Engineer: What are we starting from, and how does it sit on the target?

The target is a stress protein from Gammaproteobacteria: MIKHVVLLNWKADVTPSQVEAVSAAFDALRQEIPEIVSYTFGPDAGIYRGNADYALIAEFRTEADLQAYVKHPRHQALMAEVTGPIMASFQSIQFKEGG

The starting binder is a nanobody: QLQLVESGGGLVQAGGSMRLSCAASGFTDNTVVGWHRQAPGKQRELVAKIFGEFIIYDDSVKGRFTISRDNTKNTVYLQMNSLKVEDTAVYYCAAFDFSITRVREYWGQGTQVTVSS

Co-folded model of the target and the binder:
């Protein structure tokens, strides 16, 4: 199993309504890409200062499945139309479970 | 730094065709590229956008304009057919370049397209 973790930071003028649209888009994407084993996401809970604004945690059976997800037309659409326009930065990591 | 240079604009009669080119210093699989236009006194508006296999067009140009990408030449094209006077605008190439630590937006200087009747 491969865990794919992404931390996202929004541009300064991004509204809660725009963040809700991101969550709705990820929720829809979960249903459209069969390679996704699990897909968990949401805004930072606000417990500590200096955190990223939002997190996505996805799970895939293989690296090939992760690559299929990244290149999936619906994922590309989401990046081009939803997250990309409002995102200031991101970081990601992929690790193997049990490794 | 990603640099964008538009070319191909000019004067054309209504009903004619024109191809715009956006040459870049380098596009990657993480680069979203689009054409925007701004007519005098109007807001800048999206014309077409391409990212991997994802392509979208503004309804006003659908069926008349085609966006395409040649990664070997680091160039994105906008083929404009059946041009109308209302297509007159400055056309801008724009790109989002996703990175691990920051997302950057890049704009060209624009190229004028004038459609005469």
């Amino acid at each position: 199993m491969i865990k794919h973790v992404v931390l996202l930071n929004w541009k300064a003028d991004v509204t809660p309504s725009q963040v809700e649209a991101v969550s709705a888009a990820f929720d829809a994407l979960r249903q459209e890409i069969p390679e996704i084993v699990s897909y968990t996401f949401g805004p930072d809970a606000g417990i500590y200062r200096g955190n990223a604004d939002y997190a996505l945690i996805a799970e895939f059976r293989t690296e090939a499945d992760l690559q299929a997800y990244v290149k999936h037309p619906r994922h590309q659409a989401l990046m081009a139309e939803v997250t990309g326009p409002i995102m200031a930065s991101f970081q990601s990591i992929q690790f193997k479970e049990g490794g | 730094q990603l640099q964008l240079v538009e070319s191909g604009g000019g004067l054309v009669q209504a009903g004619g065709s024109m191809r715009l080119s956006c040459a870049a210093s380098g596009f990657t699989d993480n680069t979203v590229v689009g054409w925007h236009r701004q007519a005098p006194g109007k807001q800048r508006e999206l014309v077409a956008k391409i990212f991997g296999e994802f392509i979208i067009y503004d309804d006003s140009v659908k069926g008349r304009f085609t966006i395409s990408r040649d990664n070997t030449k680091n160039t994105v094209y906008l083929q404009m057919n059946s041009l109308k006077v209302e297509d007159t605008a400055v056309y801008y190439c724009a790109a989002f370049d996703f990175s691990i630590t920051r997302v950057r937006e890049y704009w060209g200087q624009g190229t004028q397209v004038t459609v005469s009747s």

Analyst: Every structure and binding outcome here is predicted by computation, and none is measured. Residues are numbered sequentially along each chain, with no antibody numbering scheme.

The binder's CDR2 loop lies against a target helix spanning Q76 to E81. Binder F51, F54 and I56 rest on it, K49 forms a salt bridge with target E81, and V32 from CDR1 touches target A80. CDR3 covers the loop and strand that follow, from target G84 to F90. There, binder F96 and F98 supply side-chain packing, while T101 and V103 hydrogen bond to the strand, backbone to backbone.

Engineer: What is the expected affinity change for the binder mutation F54Y?

Analyst: An increase. This CDR2 phenylalanine lies against target A77, A80 and E81. Tyrosine keeps those contacts, reaches Q76 as well, and hydrogen bonds to E81. The likely benefit is that the ring still covers the small alanines while its new hydroxyl gives the glutamate a partner. Y54 joins the baseline, the best design so far, on which each round builds.

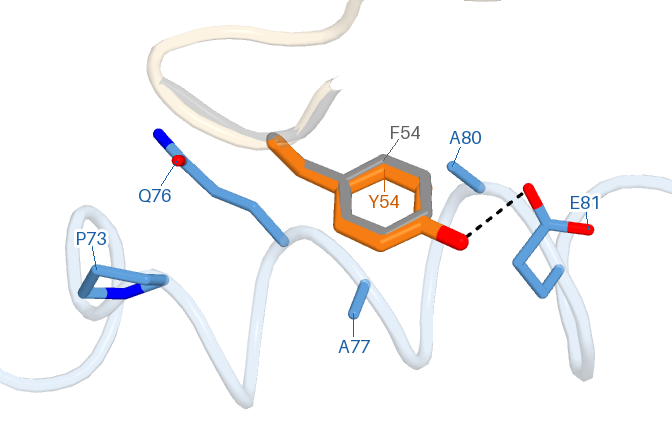
F54Y is shown with the old side chain in gray, the new one in orange, and target residues including Q76, A77, A80 and E81 in blue. In every panel, a dashed line is a polar contact in that particular model; the discussion ignores those that don't recur across predictions.

Engineer: Would I56R leave the nanobody binding any differently from the baseline?

Analyst: Yes, it is predicted to bind more strongly. In the baseline, this CDR2 isoleucine only grazes target E81. Arginine is longer and positively charged, so it can lie along the glutamate and form a salt bridge, which probably accounts for the gain. R56 is carried forward.

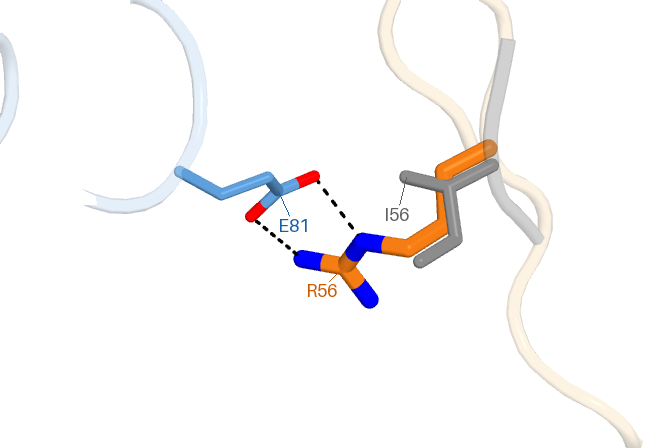
I56R is shown with target E81.

Engineer: Suppose K49N goes in. What happens to binding?

Analyst: Predicted binding drops sharply. The CDR2 lysine hydrogen bonds to the backbone of target A80, rests against E81 and pairs with its charge. Asparagine manages only a hydrogen bond to E81, presumably because it is short and neutral. CDR3 loosens too, with binder F96 losing target G84 and binder F98 losing target F90. K49 stays.

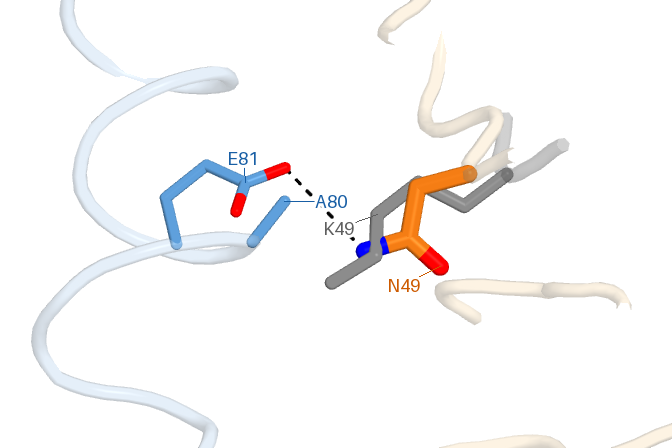
K49N is shown with target A80 and E81.

Engineer: What's the binding verdict on F51Q?

Analyst: Very unfavorable, with far weaker binding predicted. The CDR2 phenylalanine covers target Q76, M79 and A80. The glutamine variant cannot be placed reliably on the target, so its contacts are unknown. A reasonable inference is that a flexible polar side chain is a poor substitute for a ring over methionine and alanine. The baseline keeps F51.

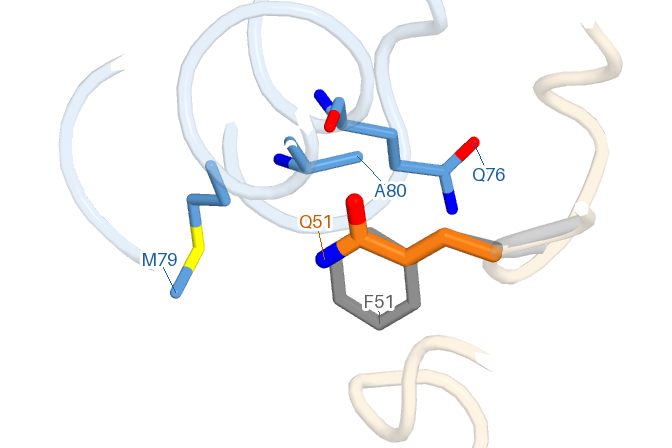
F51Q is laid onto the earlier design's pose, with target Q76, M79 and A80.

Engineer: How is affinity expected to change with R56H?

Analyst: It decreases. Arginine's packing and salt bridge with target E81 give way to a glancing contact. Histidine is shorter and mostly uncharged at neutral pH, so it seems to share the earlier isoleucine's limitation: it brings no full positive charge to the glutamate. R56 remains.

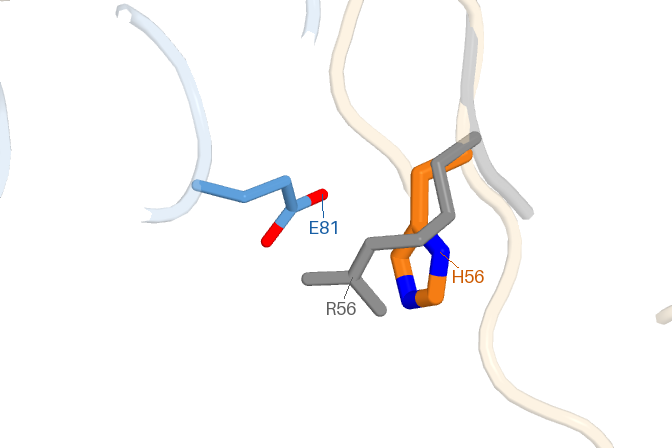
R56H is shown with target E81.

Engineer: Would Y54R bind any differently from the baseline?

Analyst: Yes, far more weakly, by prediction. Tyrosine spreads over target Q76, A77, A80 and E81 and hydrogen bonds to E81, whereas the arginine variant has no trustworthy placement to inspect. Since phenylalanine and tyrosine both settle on this helix, the position probably needs an aromatic ring, and a positive charge near E81 cannot stand in for it. Y54 is retained.

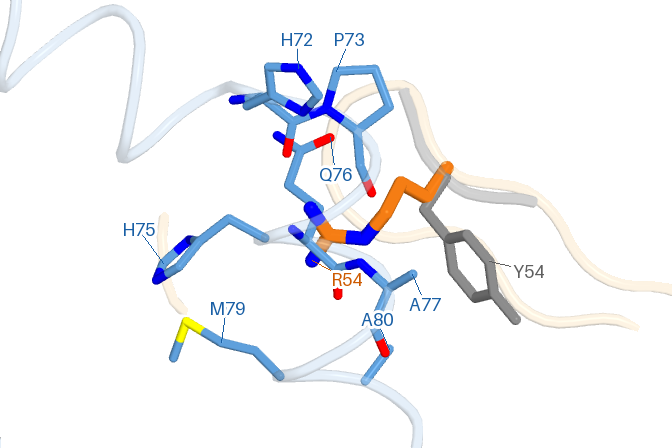
Y54R is laid onto the earlier design's pose, with target residues including Q76, A77, M79 and A80.

Engineer: If this round introduces E53D, what happens to binding?

Analyst: Modelled binding stays put. This CDR2 residue hydrogen bonds to target Q76 through its backbone, and the shorter aspartate does the same. Binder F96 slips off target G84, at no evident cost. The baseline keeps E53.

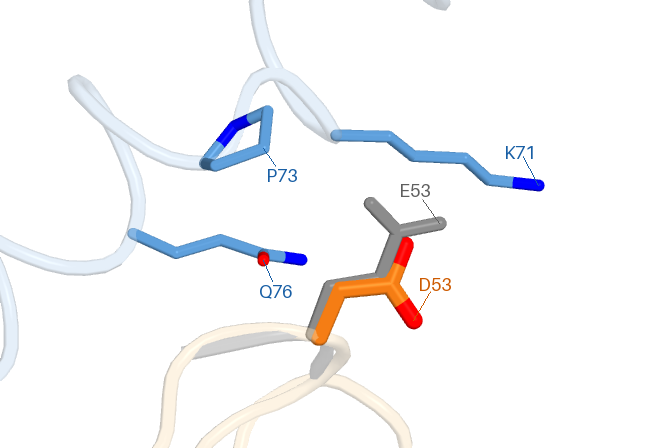
E53D is shown with target K71, P73 and Q76.

Engineer: And the verdict on E53S?

Analyst: Indifferent, with no real change predicted. Serine preserves the backbone bond to target Q76 and adds a further hydrogen bond to it. Glutamate, aspartate and serine fare alike, which suggests that neither charge nor length matters much here. An added hydrogen bond often gains little when it merely replaces one with water. E53 stays.

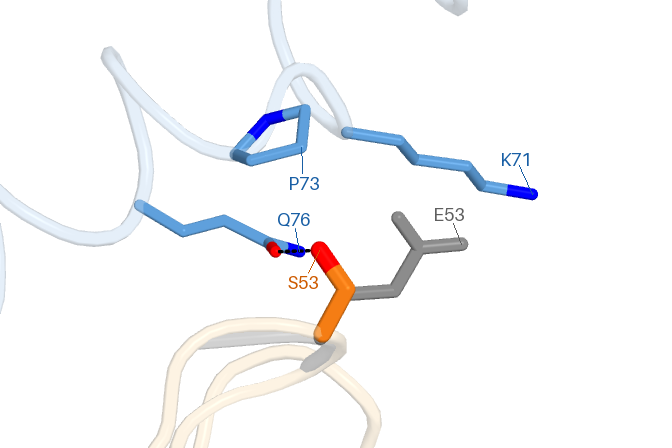
E53S is shown with target K71, P73 and Q76.

Engineer: What affinity change is expected for R102K?

Analyst: None to speak of. This CDR3 arginine only brushes target A88 and S89, and so does lysine. The mutation conserves the charge at a position that appears to contribute little direct contact. It is not adopted.

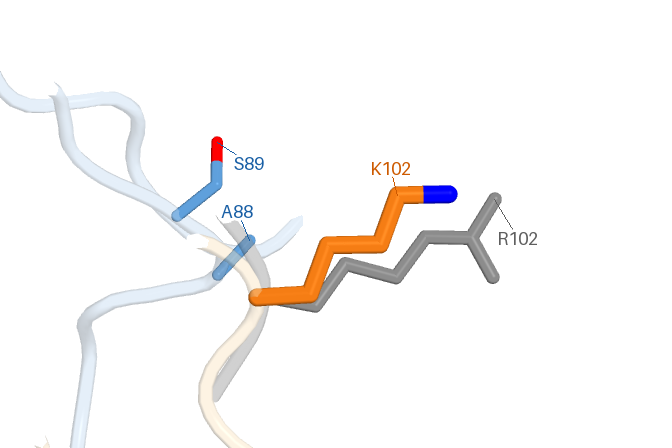
R102K is shown with target A88 and S89.

Engineer: Would F96L make any difference to how the nanobody binds?

Analyst: Yes, the prediction is stronger binding. In the baseline, this CDR3 phenylalanine sits against G84 in the target loop, and leucine sits against the same residue. The contacts therefore don't explain the gain. A smaller hydrophobic side chain may fit more easily against the loop's backbone, but that is conjecture. L96 enters the baseline.

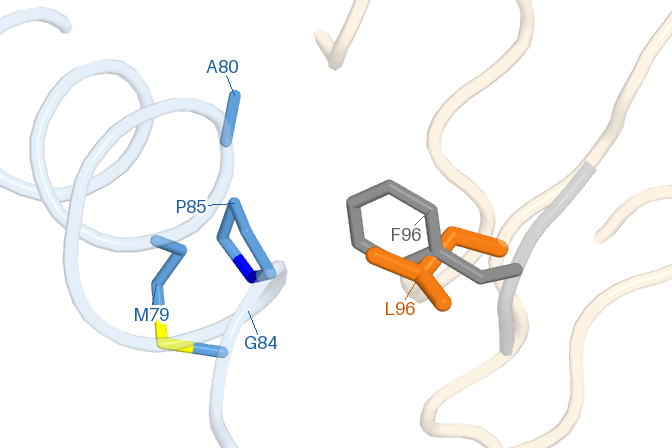
F96L is shown with target M79, A80, G84 and P85.

Engineer: Say V103N is introduced. What does binding do?

Analyst: It is predicted to decrease. The CDR3 valine nestles against target M87, A88 and F90, with a backbone hydrogen bond to A88. Asparagine keeps most of this and adds a hydrogen bond to the backbone of M87, but loses contact with F90. The backbone bond between binder T101 and target F90 also disappears. A polar amide probably suits this greasy patch less well, and asparagine is less inclined than valine to adopt a strand shape. V103 is kept.

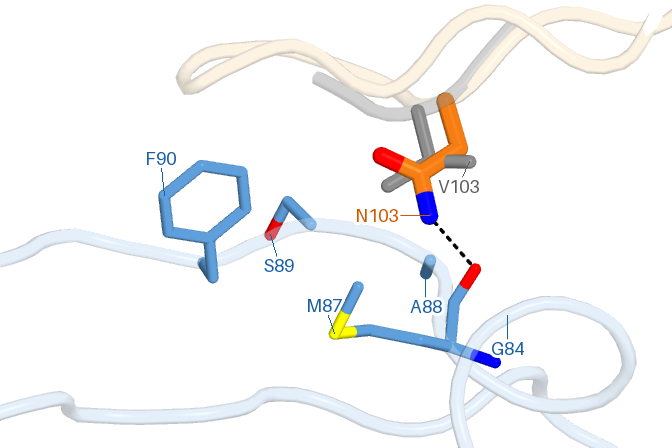
V103N is shown with target residues including M87, A88 and F90.

Engineer: What's the verdict on F98I?

Analyst: Unfavorable, as computed binding is weaker. The CDR3 ring spans target M79, G84 and M87, where the helix gives way to the loop. Isoleucine still meets the methionines but misses G84. Being hydrophobic is apparently not enough, and the ring's breadth seems to count. F98 remains.

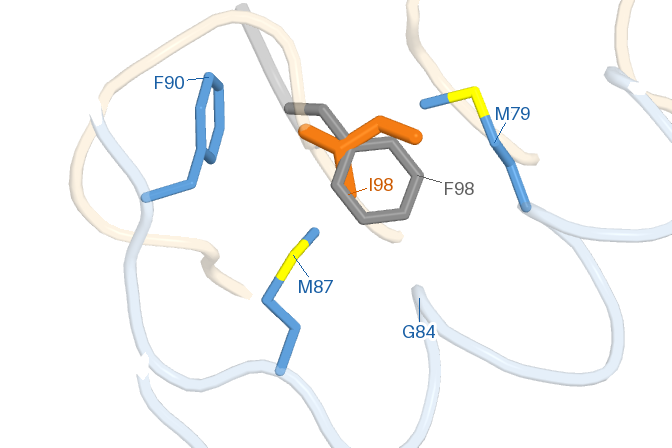
F98I is shown with target M79, G84, M87 and F90.

Engineer: What is the expected effect of T101I on affinity?

Analyst: A decrease. This CDR3 threonine both leans on target F90 and bonds to it backbone to backbone. Isoleucine holds the hydrogen bond but loses the packing. Either that loss or the bulkier, nonpolar side chain could be responsible, and this round alone cannot separate them. T101 stays.

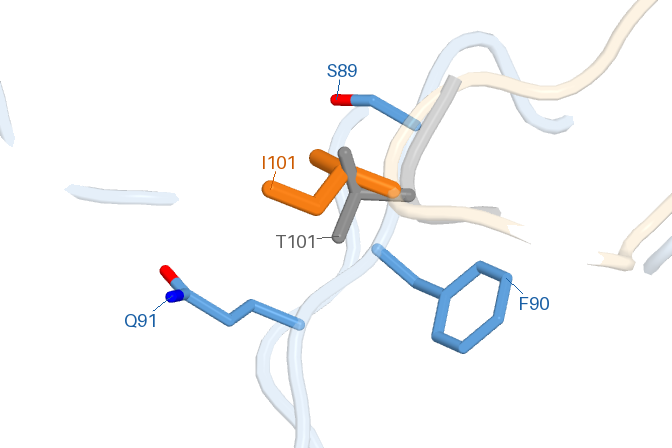
T101I is shown with target S89, F90 and Q91.

Engineer: Would T101G bind differently from the baseline?

Analyst: No, predicted binding is essentially the same. Glycine also keeps the backbone bond while losing the packing against target F90, and binder V103 loses its F90 contact as well. Lost packing is therefore an unlikely explanation for the isoleucine result. More plausibly, position 101 works through its backbone and tolerates small residues better than a larger hydrophobic one. The baseline still has T101.

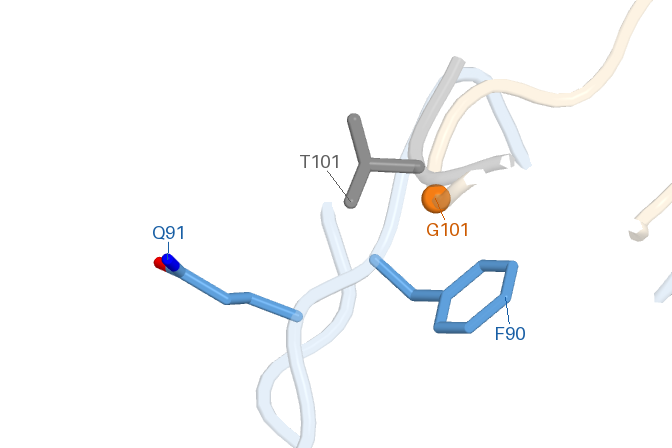
T101G is shown with target F90 and Q91.

Engineer: Suppose G52L and I100D go in together. What happens to binding?

Analyst: Modelled binding increases. In CDR2, glycine hardly reaches target Q76, while leucine provides a side chain that rests against it. In CDR3, position 100 only skims target F90, whether as isoleucine or aspartate. Elsewhere, binder Y54 gains a backbone hydrogen bond to target Q76, and binder L96 gains contact with target P85. The local change is clearer at 52, but neither mutation appears alone, so the credit belongs to the pair. Both are carried forward.

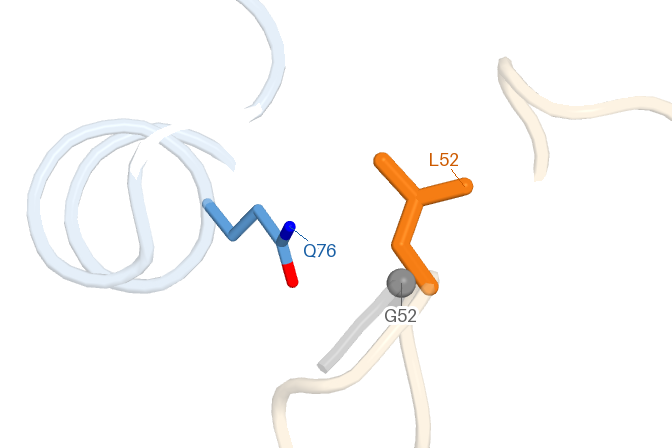
G52L is shown with target Q76.

Engineer: What's the binding verdict on R56G?

Analyst: Unfavorable, with weaker binding expected. Without a side chain, the position loses its packing and salt bridge and scarcely meets target E81. Binder K49 picks up contact with target A80, while binder L96 loses target P85. Isoleucine, histidine and glycine all trail arginine, which supports the idea that reach and positive charge matter here. R56 stays.

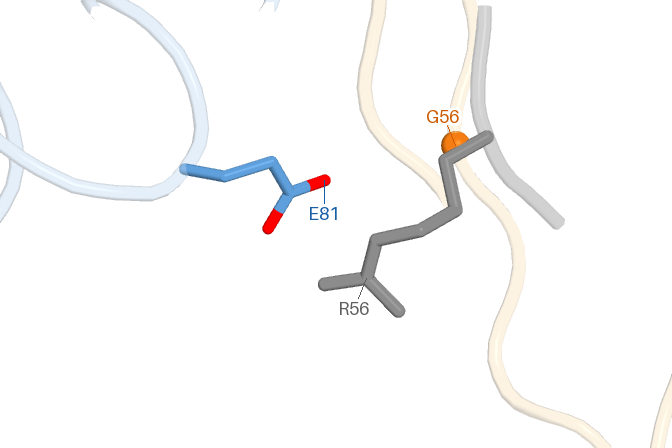
R56G is shown with target E81.

Engineer: Which design ranks highest overall?

Analyst: The one carrying G52L, F54Y, I56R, F96L and I100D. It is predicted to bind far better than the start, and its interface is modelled with confidence.

Its sequence is: QLQLVESGGGLVQAGGSMRLSCAASGFTDNTVVGWHRQAPGKQRELVAKIFLEYIRYDDSVKGRFTISRDNTKNTVYLQMNSLKVEDTAVYYCAALDFSDTRVREYWGQGTQVTVSS

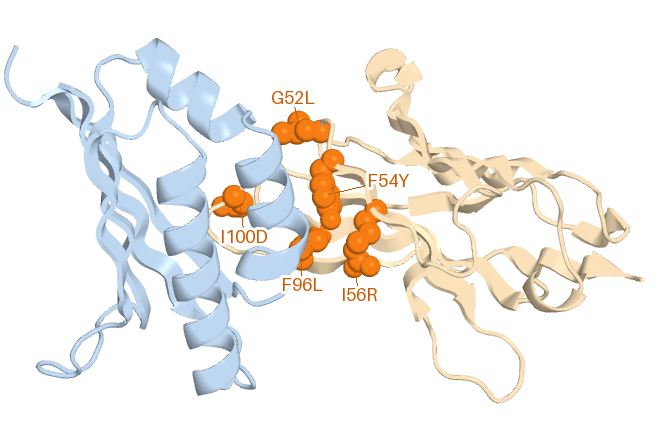
The whole final complex is shown with the target in pale blue, the binder in pale orange, and side chains that differ from the start as orange spheres.

Engineer: So what does this target want from a binder?

Analyst: On the helix, the predictions favor long, positive side chains at binder positions 49 and 56, paired with target E81. They also favor aromatic rings at 51 and 54 over target Q76 to A80, with tyrosine at 54 adding a hydrogen bond to E81. Binder L52 and D100 are favored as a pair.

Along the target's loop and strand, they favor hydrophobic residues of particular sizes: leucine at binder 96, phenylalanine at 98 and valine at 103. The backbones of 101 and 103 pair with target F90 and A88 respectively. Binder positions 53 and 102 tolerate the substitutions tried, and 101 accepts glycine.

The predictions argue most strongly against a short, neutral residue at 49 and against replacing the rings at 51 or 54 with flexible polar or charged side chains. They also disfavor giving up the arginine at 56, shrinking 98, putting a larger hydrophobic residue at 101, or making 103 polar.